The binder covers a surface of a CMP/dCMP-type deaminase domain-containing protein where an exposed β-strand runs beside the N-terminal helix, bordered by loops and further helices. The effects described here are plausible but untested predictions, with structures and outcomes alike computed rather than measured.

Target sequence: MKFDSLFMEKAIEEGCNGVAADDGGPFGAVVVNKDGLVVTAHNMVLKTNDPTAHAEVTAIRFASKKLGRFDLSDCTLYTSCYPCPMCLGAILWAGIKNVYYAGTSIDAENAGFGDQIYHDFLKNPEKGTLTKLNKVEIDNRLKPFETWKVHDNKKLY

Starting binder, a 65-residue minibinder: MRSRRRVIDGYDVEVAVNDDDEVYVFLRPVGTSDPIIAFRVSVDVDPLGDEYEDDLRRLVERARQ

This is the structural model for those sequences.
Amino acid sequence: MKFDSLFMEKAIEEGCNGVAADDGGPFGAVVVNKDGLVVTAHNMVLKTNDPTAHAEVTAIRFASKKLGRFDLSDCTLYTSCYPCPMCLGAILWAGIKNVYYAGTSIDAENAGFGDQIYHDFLKNPEKGTLTKLNKVEIDNRLKPFETWKVHDNKKLY
Amino acid sequence: MRSRRRVIDGYDVEVAVNDDDEVYVFLRPVGTSDPIIAFRVSVDVDPLGDEYEDDLRRLVERARQ
């Protein structure tokens, strides 16, 4: 879908609404599909105590629930600010191919929500210190995949 | 973009018209900030006028379900 300033303005307004309500940081998002469904959301981290409740993740979850499907490849995302690495991952898993953003990562950093350290960590997680990924040796590590392989009613996503 | 906001039956209702004259209706219960679902509508009257209010009341009733 082509850019429509209506949806960016709604995303920005949602970010402001969330701040005024003490729901979370200054971030809003809109998911829209070609059939005219629109979902608006904002950051809900403070309201929910869910550190993953960013505007984009919240909008994706609401849209998937309303549409009754996990594939959002017919949807466009408008987000008030450049997505963090978590939200980029959610966008990719949803199949969303078109994202419009207005604010930059620098704008978010200036407001106290910098995420460059997460982007840098993801370039080489094995050498980073933000978290430590520990591989363990355990004999049955493949059991979940074996369960999947023989499952008669599996759906790929 | 042109829009009109009003309160109908306990909802904040915004009707917005984009540059392609597509009409979107945004509904939110008064006093809430939760994520909302909106939709594109087809209208045969001025969507920003008083003549559209009965249609908006029906949309609010559907949102309560």

The binder's fourth strand pairs with target Gly36, Val38 and Thr40, while its sheet lies against target Leu6, Phe7 and Lys10. Each mutant is compared with the parent sequence, the best design so far, and all substitutions are in the binder.

## Mutant 1

With p.Phe39Leu, predicted binding is essentially unchanged, and the parent sequence stays. On the fourth strand, Phe39 only grazes target Gly36, whereas leucine rests against target Leu37. Either hydrophobic side chain appears acceptable.

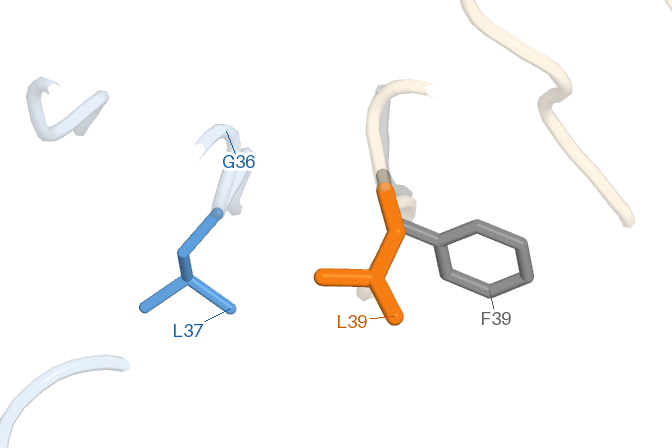
The p.Phe39Leu substitution near target Gly36 and Leu37, with the old side chain gray, the new one orange and target residues blue. The close-ups each come from a single predicted structure, whose polar contacts are dashed; a bond that most other predictions lack is treated as absent in the text.

## Mutant 2

The substitution p.Phe26Glu is expected to hurt greatly. Phe26, on the third strand, lies against target Leu6, Lys10, Val38 and Thr40; with glutamate, the binder cannot be placed reliably. A charge probably suits this largely nonpolar patch poorly, despite the nearby lysine.

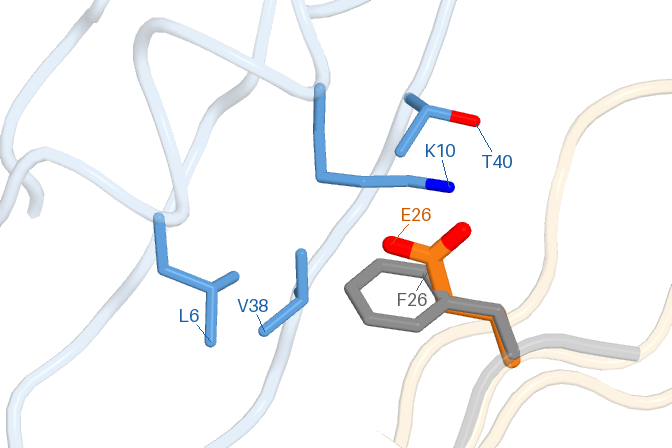
The p.Phe26Glu substitution, laid onto the earlier pose, with target Leu6, Lys10, Val38 and Thr40.

## Mutant 3

The p.Phe26Tyr mutant is predicted to bind far worse. Tyrosine retains target Lys10, Val38 and Thr40 but loses Leu6. The site seems sensitive to shape and polarity, down to one added hydroxyl.

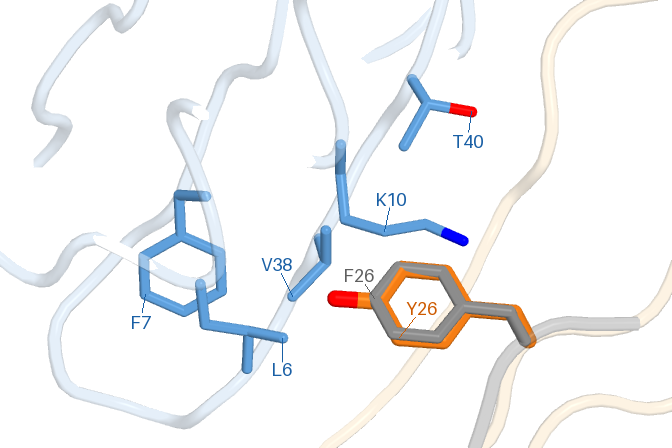
The p.Phe26Tyr substitution with target Leu6, Phe7, Lys10, Val38 and Thr40.

## Mutant 4

Predicted affinity increases with p.Ala38Gly, which enters the parent sequence. The backbone hydrogen bond to target Val38 persists, and binder Met1, Tyr24 and Ile37 gain contacts with target Glu9, Gly36 and Phe62, respectively. Removing the methyl group may let the paired strands settle more comfortably.

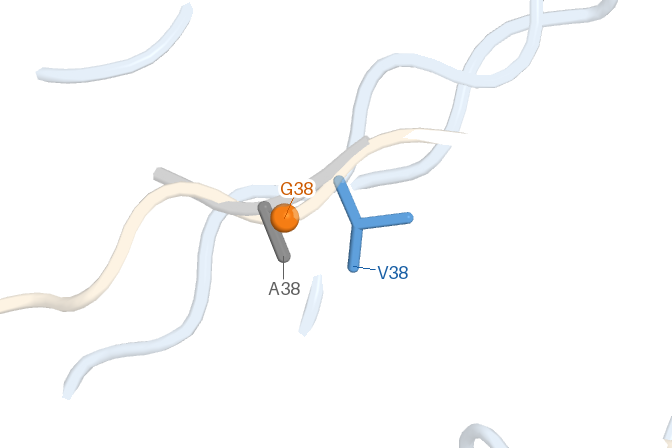
The p.Ala38Gly substitution opposite target Val38.

## Mutant 5

Combining p.Arg5Asp, p.Phe26Gln, p.Gly38Leu and p.Arg40Asn gives a mutant far inferior by the score. No dependable binding arrangement emerges. The replaced residues supply a salt bridge to target Glu13, the central hydrophobic packing, and hydrogen bonds to the backbone of target Lys34 through Gly36 and Val38. Blame cannot be apportioned, although position 26 is already a suspect.

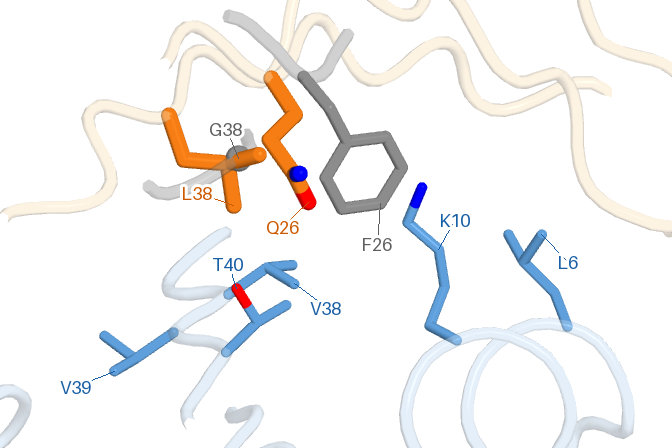
The p.Phe26Gln and p.Gly38Leu substitutions with target Leu6, Lys10, Val38 and Thr40.

## Mutant 6

Together, p.Met1Gly, p.Glu14Ala, p.Asp55Glu and p.Arg58Glu are expected to help, and all four are carried forward. The binder gives up Met1's packing against target Leu6 and Glu9. It also loses Glu14's salt bridge to target Lys10, along with its unfavorable proximity to target Glu13. Helix positions 55 and 58 make no lasting contact. Binder Tyr24 gains target Leu6 and binder Ser33 gains target Met44 and Lys47, but other contacts lapse, leaving no clear explanation.

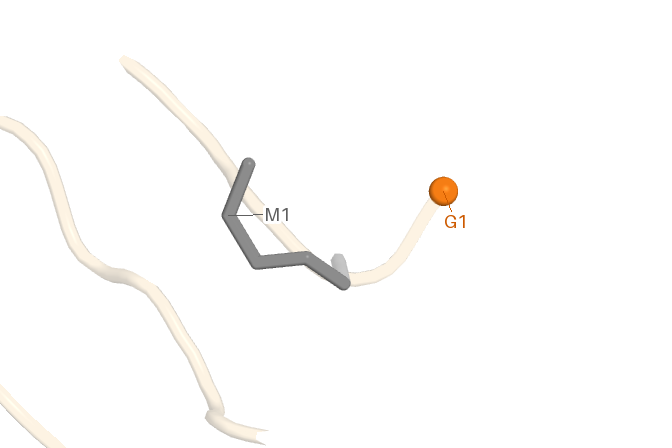
The p.Met1Gly substitution, with the old binder laid onto the new pose and no target residue close enough to draw.

## Mutant 7

For p.Ala14Glu, p.Phe39Tyr, p.Leu48Phe and p.Val60Ile, predicted binding is improved, making this the new parent sequence. Binder Glu14 regains its salt bridge to target Lys10, again near target Glu13. Tyr39 rests against target Leu37 as phenylalanine did, while positions 48 and 60 stay off the interface. Binder Asp19 also engages target Asp4. The restored bridge may contribute, but its effect is not isolated.

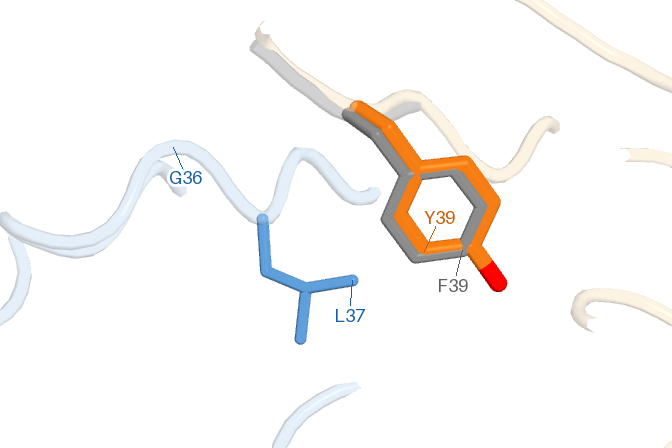
The p.Phe39Tyr substitution beside target Gly36 and Leu37.

## Mutant 8

Predicted affinity decreases sharply with p.Asn18Ser, p.Asp19Glu, p.Phe26Leu and p.Pro35Leu. Serine loses Asn18's hydrogen bond to target Asp4, while Glu19 preserves most of aspartate's contacts. Leu35 extends proline's contact with target Phe62 to Thr40, Ala41 and Thr58. Leu26, like tyrosine earlier, misses target Leu6, a plausible but unproven cause.

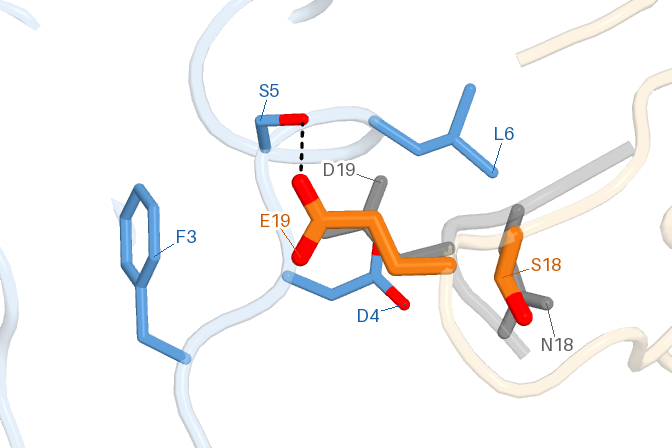
The p.Asp19Glu and p.Asn18Ser substitutions with target Phe3, Asp4, Ser5 and Leu6.

## Mutant 9

A mutant carrying p.Ala16Leu, p.Ile36Glu, p.Gly38Ala and p.Tyr39Glu is predicted to bind much worse. Leu16 reaches target Leu6 and Lys10, and Ala38 presses against target Val38. Glu36 adds a salt bridge to target Lys10 and hydrogen bonds to Thr40, but approaches target Glu14, while Glu39 loses target Leu37. Charge repulsion, lost packing and the restored methyl group could each outweigh the new contacts.

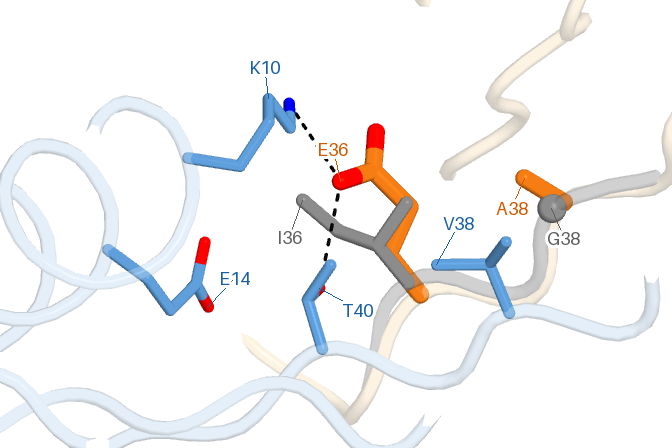
The p.Ile36Glu and p.Gly38Ala substitutions with target Lys10, Glu14, Val38 and Thr40.

## Mutant 10

With p.Ile36Trp alone, predicted binding is reduced. Tryptophan keeps isoleucine's strand pairing and packing with target Thr40 and adds a hydrogen bond to target Glu14. However, binder Arg28 loses its salt bridge to that glutamate, suggesting that the large ring displaces a more useful interaction.

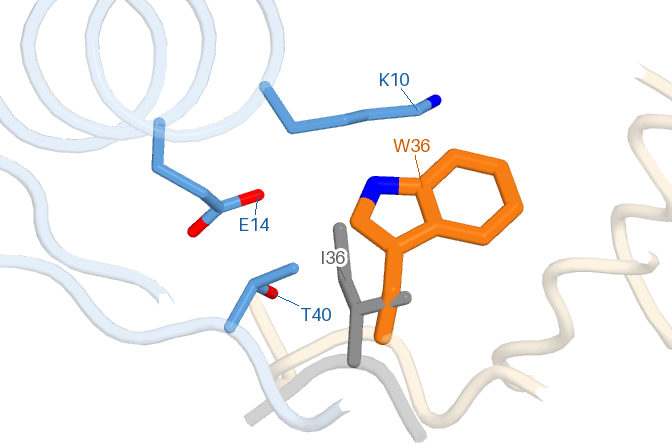
The p.Ile36Trp substitution with target Lys10, Glu14 and Thr40.

## Mutant 11

The set p.Glu14His, p.Asn18Thr, p.Tyr24Asp and p.Ala63Val is expected to hurt substantially. Binder Tyr24 covers target Leu6, Phe7, Gly36 and Val38, whereas aspartate merely brushes Phe7. His14 loses the bridge to target Lys10, and Thr18 loses target Asp4 and Leu6. Val63 keeps a backbone hydrogen bond to target Lys66. Losing aromatic cover is probably costly, though inseparable from the other changes.

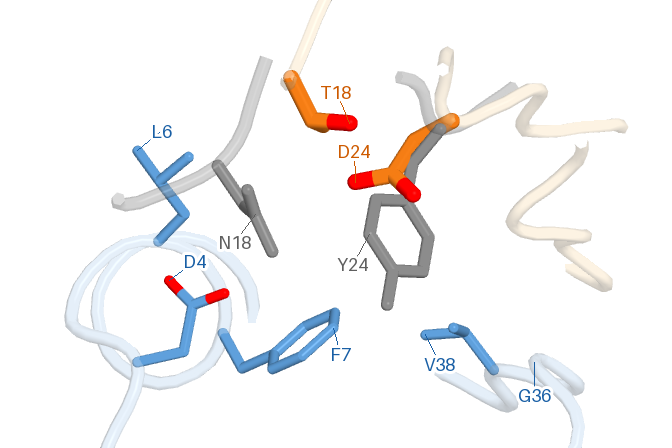
The p.Tyr24Asp and p.Asn18Thr substitutions with target Asp4, Leu6, Phe7, Gly36 and Val38.

## Mutant 12

With p.Glu14Arg, p.Val17Ala, p.Ile37Ala and p.Gln65Ile, the binder is markedly inferior by the score. Arg14 pairs with target Glu13 but now shares the charge of nearby target Lys10, and binder Arg5 loses its own bridge to Glu13. Ala37 is too short to keep isoleucine's packing against target Phe62 and Lys66. Positions 17 and 65 remain marginal, so the other two substitutions are likelier causes.

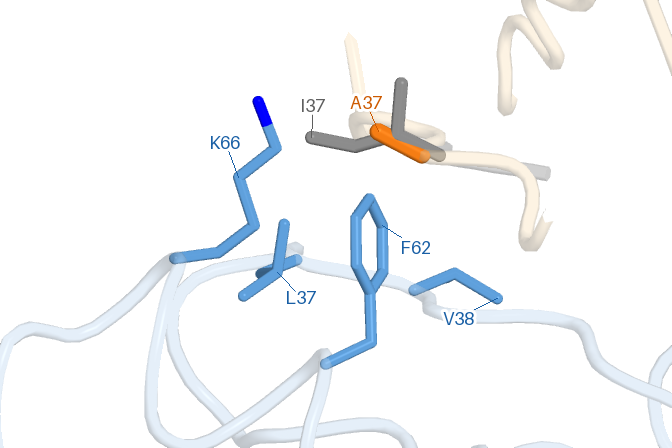
The p.Ile37Ala substitution with target Leu37, Val38, Phe62 and Lys66.

## Mutant 13

The substitution p.Val17Ile leaves predicted affinity about the same and is not retained. Both side chains, on the second strand, only skim target Leu6, so the extra carbon apparently has little to engage.

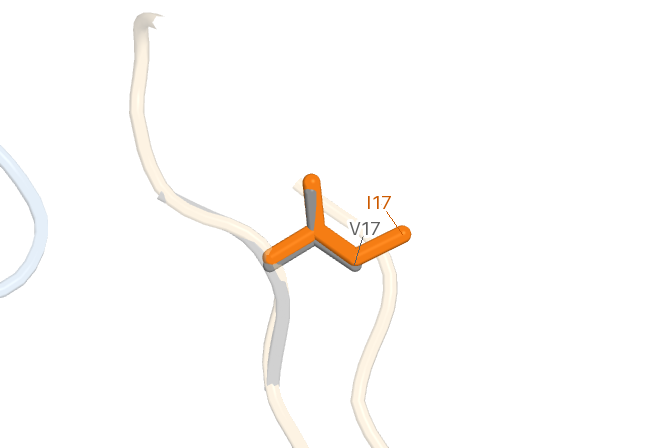
The p.Val17Ile substitution, with no target residue close enough to draw.

## Mutant 14

The p.Glu14Trp mutant is predicted to bind worse. Tryptophan finds no lasting contact, and two salt bridges disappear: binder Glu14 to target Lys10 and binder Arg5 to target Glu13. Since alanine was tolerated here in mutant 6, disturbance of the neighboring pair may matter alongside the lost charge.

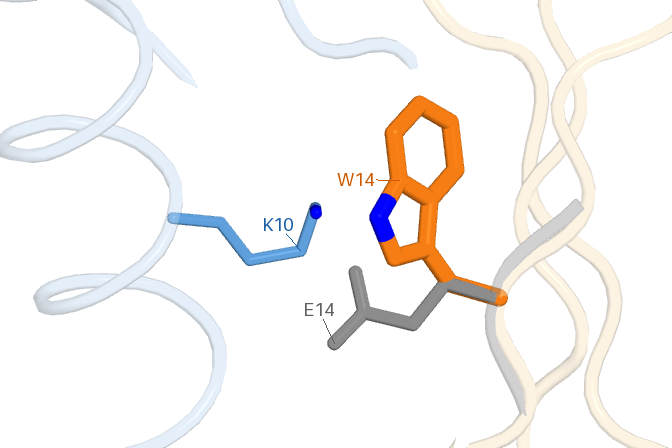
The p.Glu14Trp substitution near target Lys10.

## Mutant 15

Predicted affinity decreases with p.Ser33Thr, p.Tyr39Gln, p.Glu51Asp and p.Arg62Glu. In the binder's loop, Thr33 keeps serine's hydrogen bond to target Asp23 and adds one to Lys47, but leaves Met44. Gln39 loses target Leu37, as glutamate did. Helix positions 51 and 62 have little or no contact, although binder Ala63 loses its bond to target Lys66. Polar gains seem not to repay the lost packing.

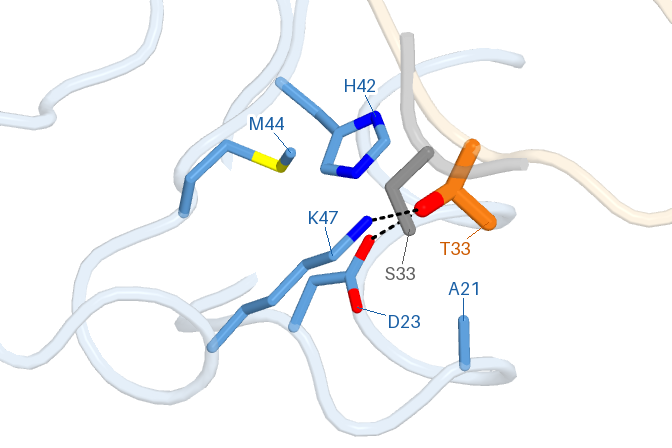
The p.Ser33Thr substitution with target Asp23, His42, Met44 and Lys47.

## Mutant 16

For p.Asp12Arg, p.Ile36Asp, p.Gly38Ala and p.Arg40Glu, predicted binding is greatly reduced. Position 12 remains off the interface. Asp36 trades packing against target Thr40 for a hydrogen bond and brings negative charge near target Glu14. Ala38 again meets target Val38, which binder Phe26 now loses. Glu40 keeps the strand pairing but lacks arginine's bonds to the backbone of target Lys34 and Asp35. Any of these interface changes could contribute.

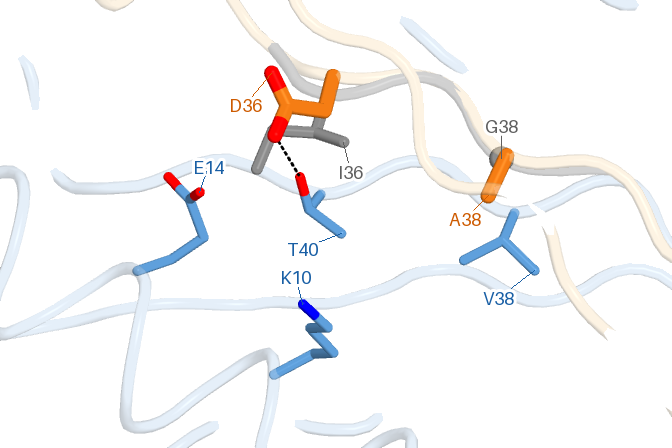
The p.Ile36Asp and p.Gly38Ala substitutions with target Lys10, Glu14, Val38 and Thr40.

## Mutant 17

On its own, p.Asp19Glu is expected neither to help nor to hurt, and the parent sequence stays. Binder Asp19 hydrogen-bonds with target Asp4 and Ser5, whereas glutamate here only grazes Ser5. These loop contacts may be worth little, or be offset by repulsion from Asp4.

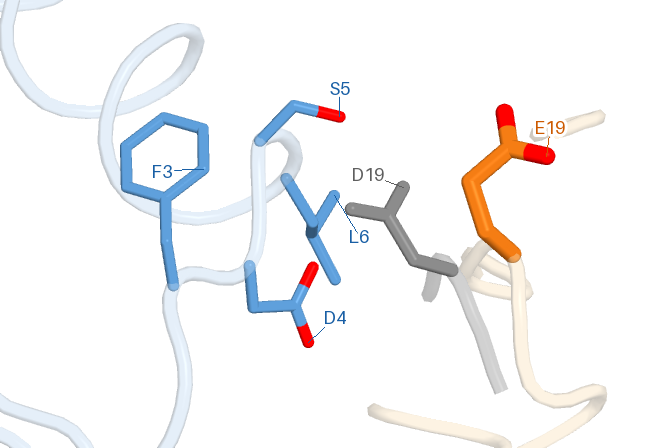
The p.Asp19Glu substitution with target Phe3, Asp4, Ser5 and Leu6.

## The resulting design

Mutant 7 is the best overall and is predicted to bind far better than the starting design, with a confidently modelled interface. It carries p.Met1Gly, p.Ala38Gly, p.Phe39Tyr, p.Leu48Phe, p.Asp55Glu, p.Arg58Glu and p.Val60Ile.

Final binder: GRSRRRVIDGYDVEVAVNDDDEVYVFLRPVGTSDPIIGYRVSVDVDPFGDEYEDELRELIERARQ

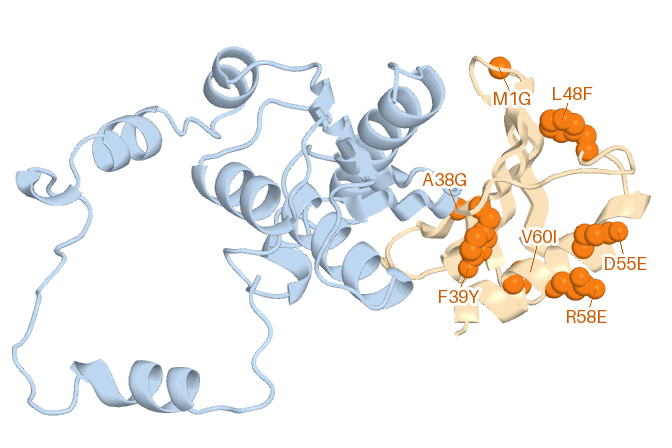
The final complex, with the target pale blue, the binder pale orange and side chains that differ from the start as orange spheres.

The predictions favor a binder that pairs its edge strand with target Gly36, Val38 and Thr40 and covers the adjoining hydrophobic patch. Single substitutions give the firmest guidance: phenylalanine at binder position 26, glycine at 38, and isoleucine over tryptophan at 36. Glutamate is preferred to tryptophan at 14, within a charged network that joins it to target Lys10, binder Arg5 to target Glu13, and binder Arg28 to target Glu14.

Combined substitutions suggest, less firmly, keeping binder Tyr24 over target Leu6 and Phe7, Asn18 at target Asp4, Ile37 against target Phe62, and Arg40 at the backbone of target Lys34 and Asp35. Position 39 appears to need a hydrophobic or aromatic side chain for target Leu37, while 17 and 19 tolerate conservative changes. The predictions disfavor acids at binder positions 24, 26, 36 and 39, any side chain at 38, and bulk that disrupts existing salt bridges, even when it brings new contacts.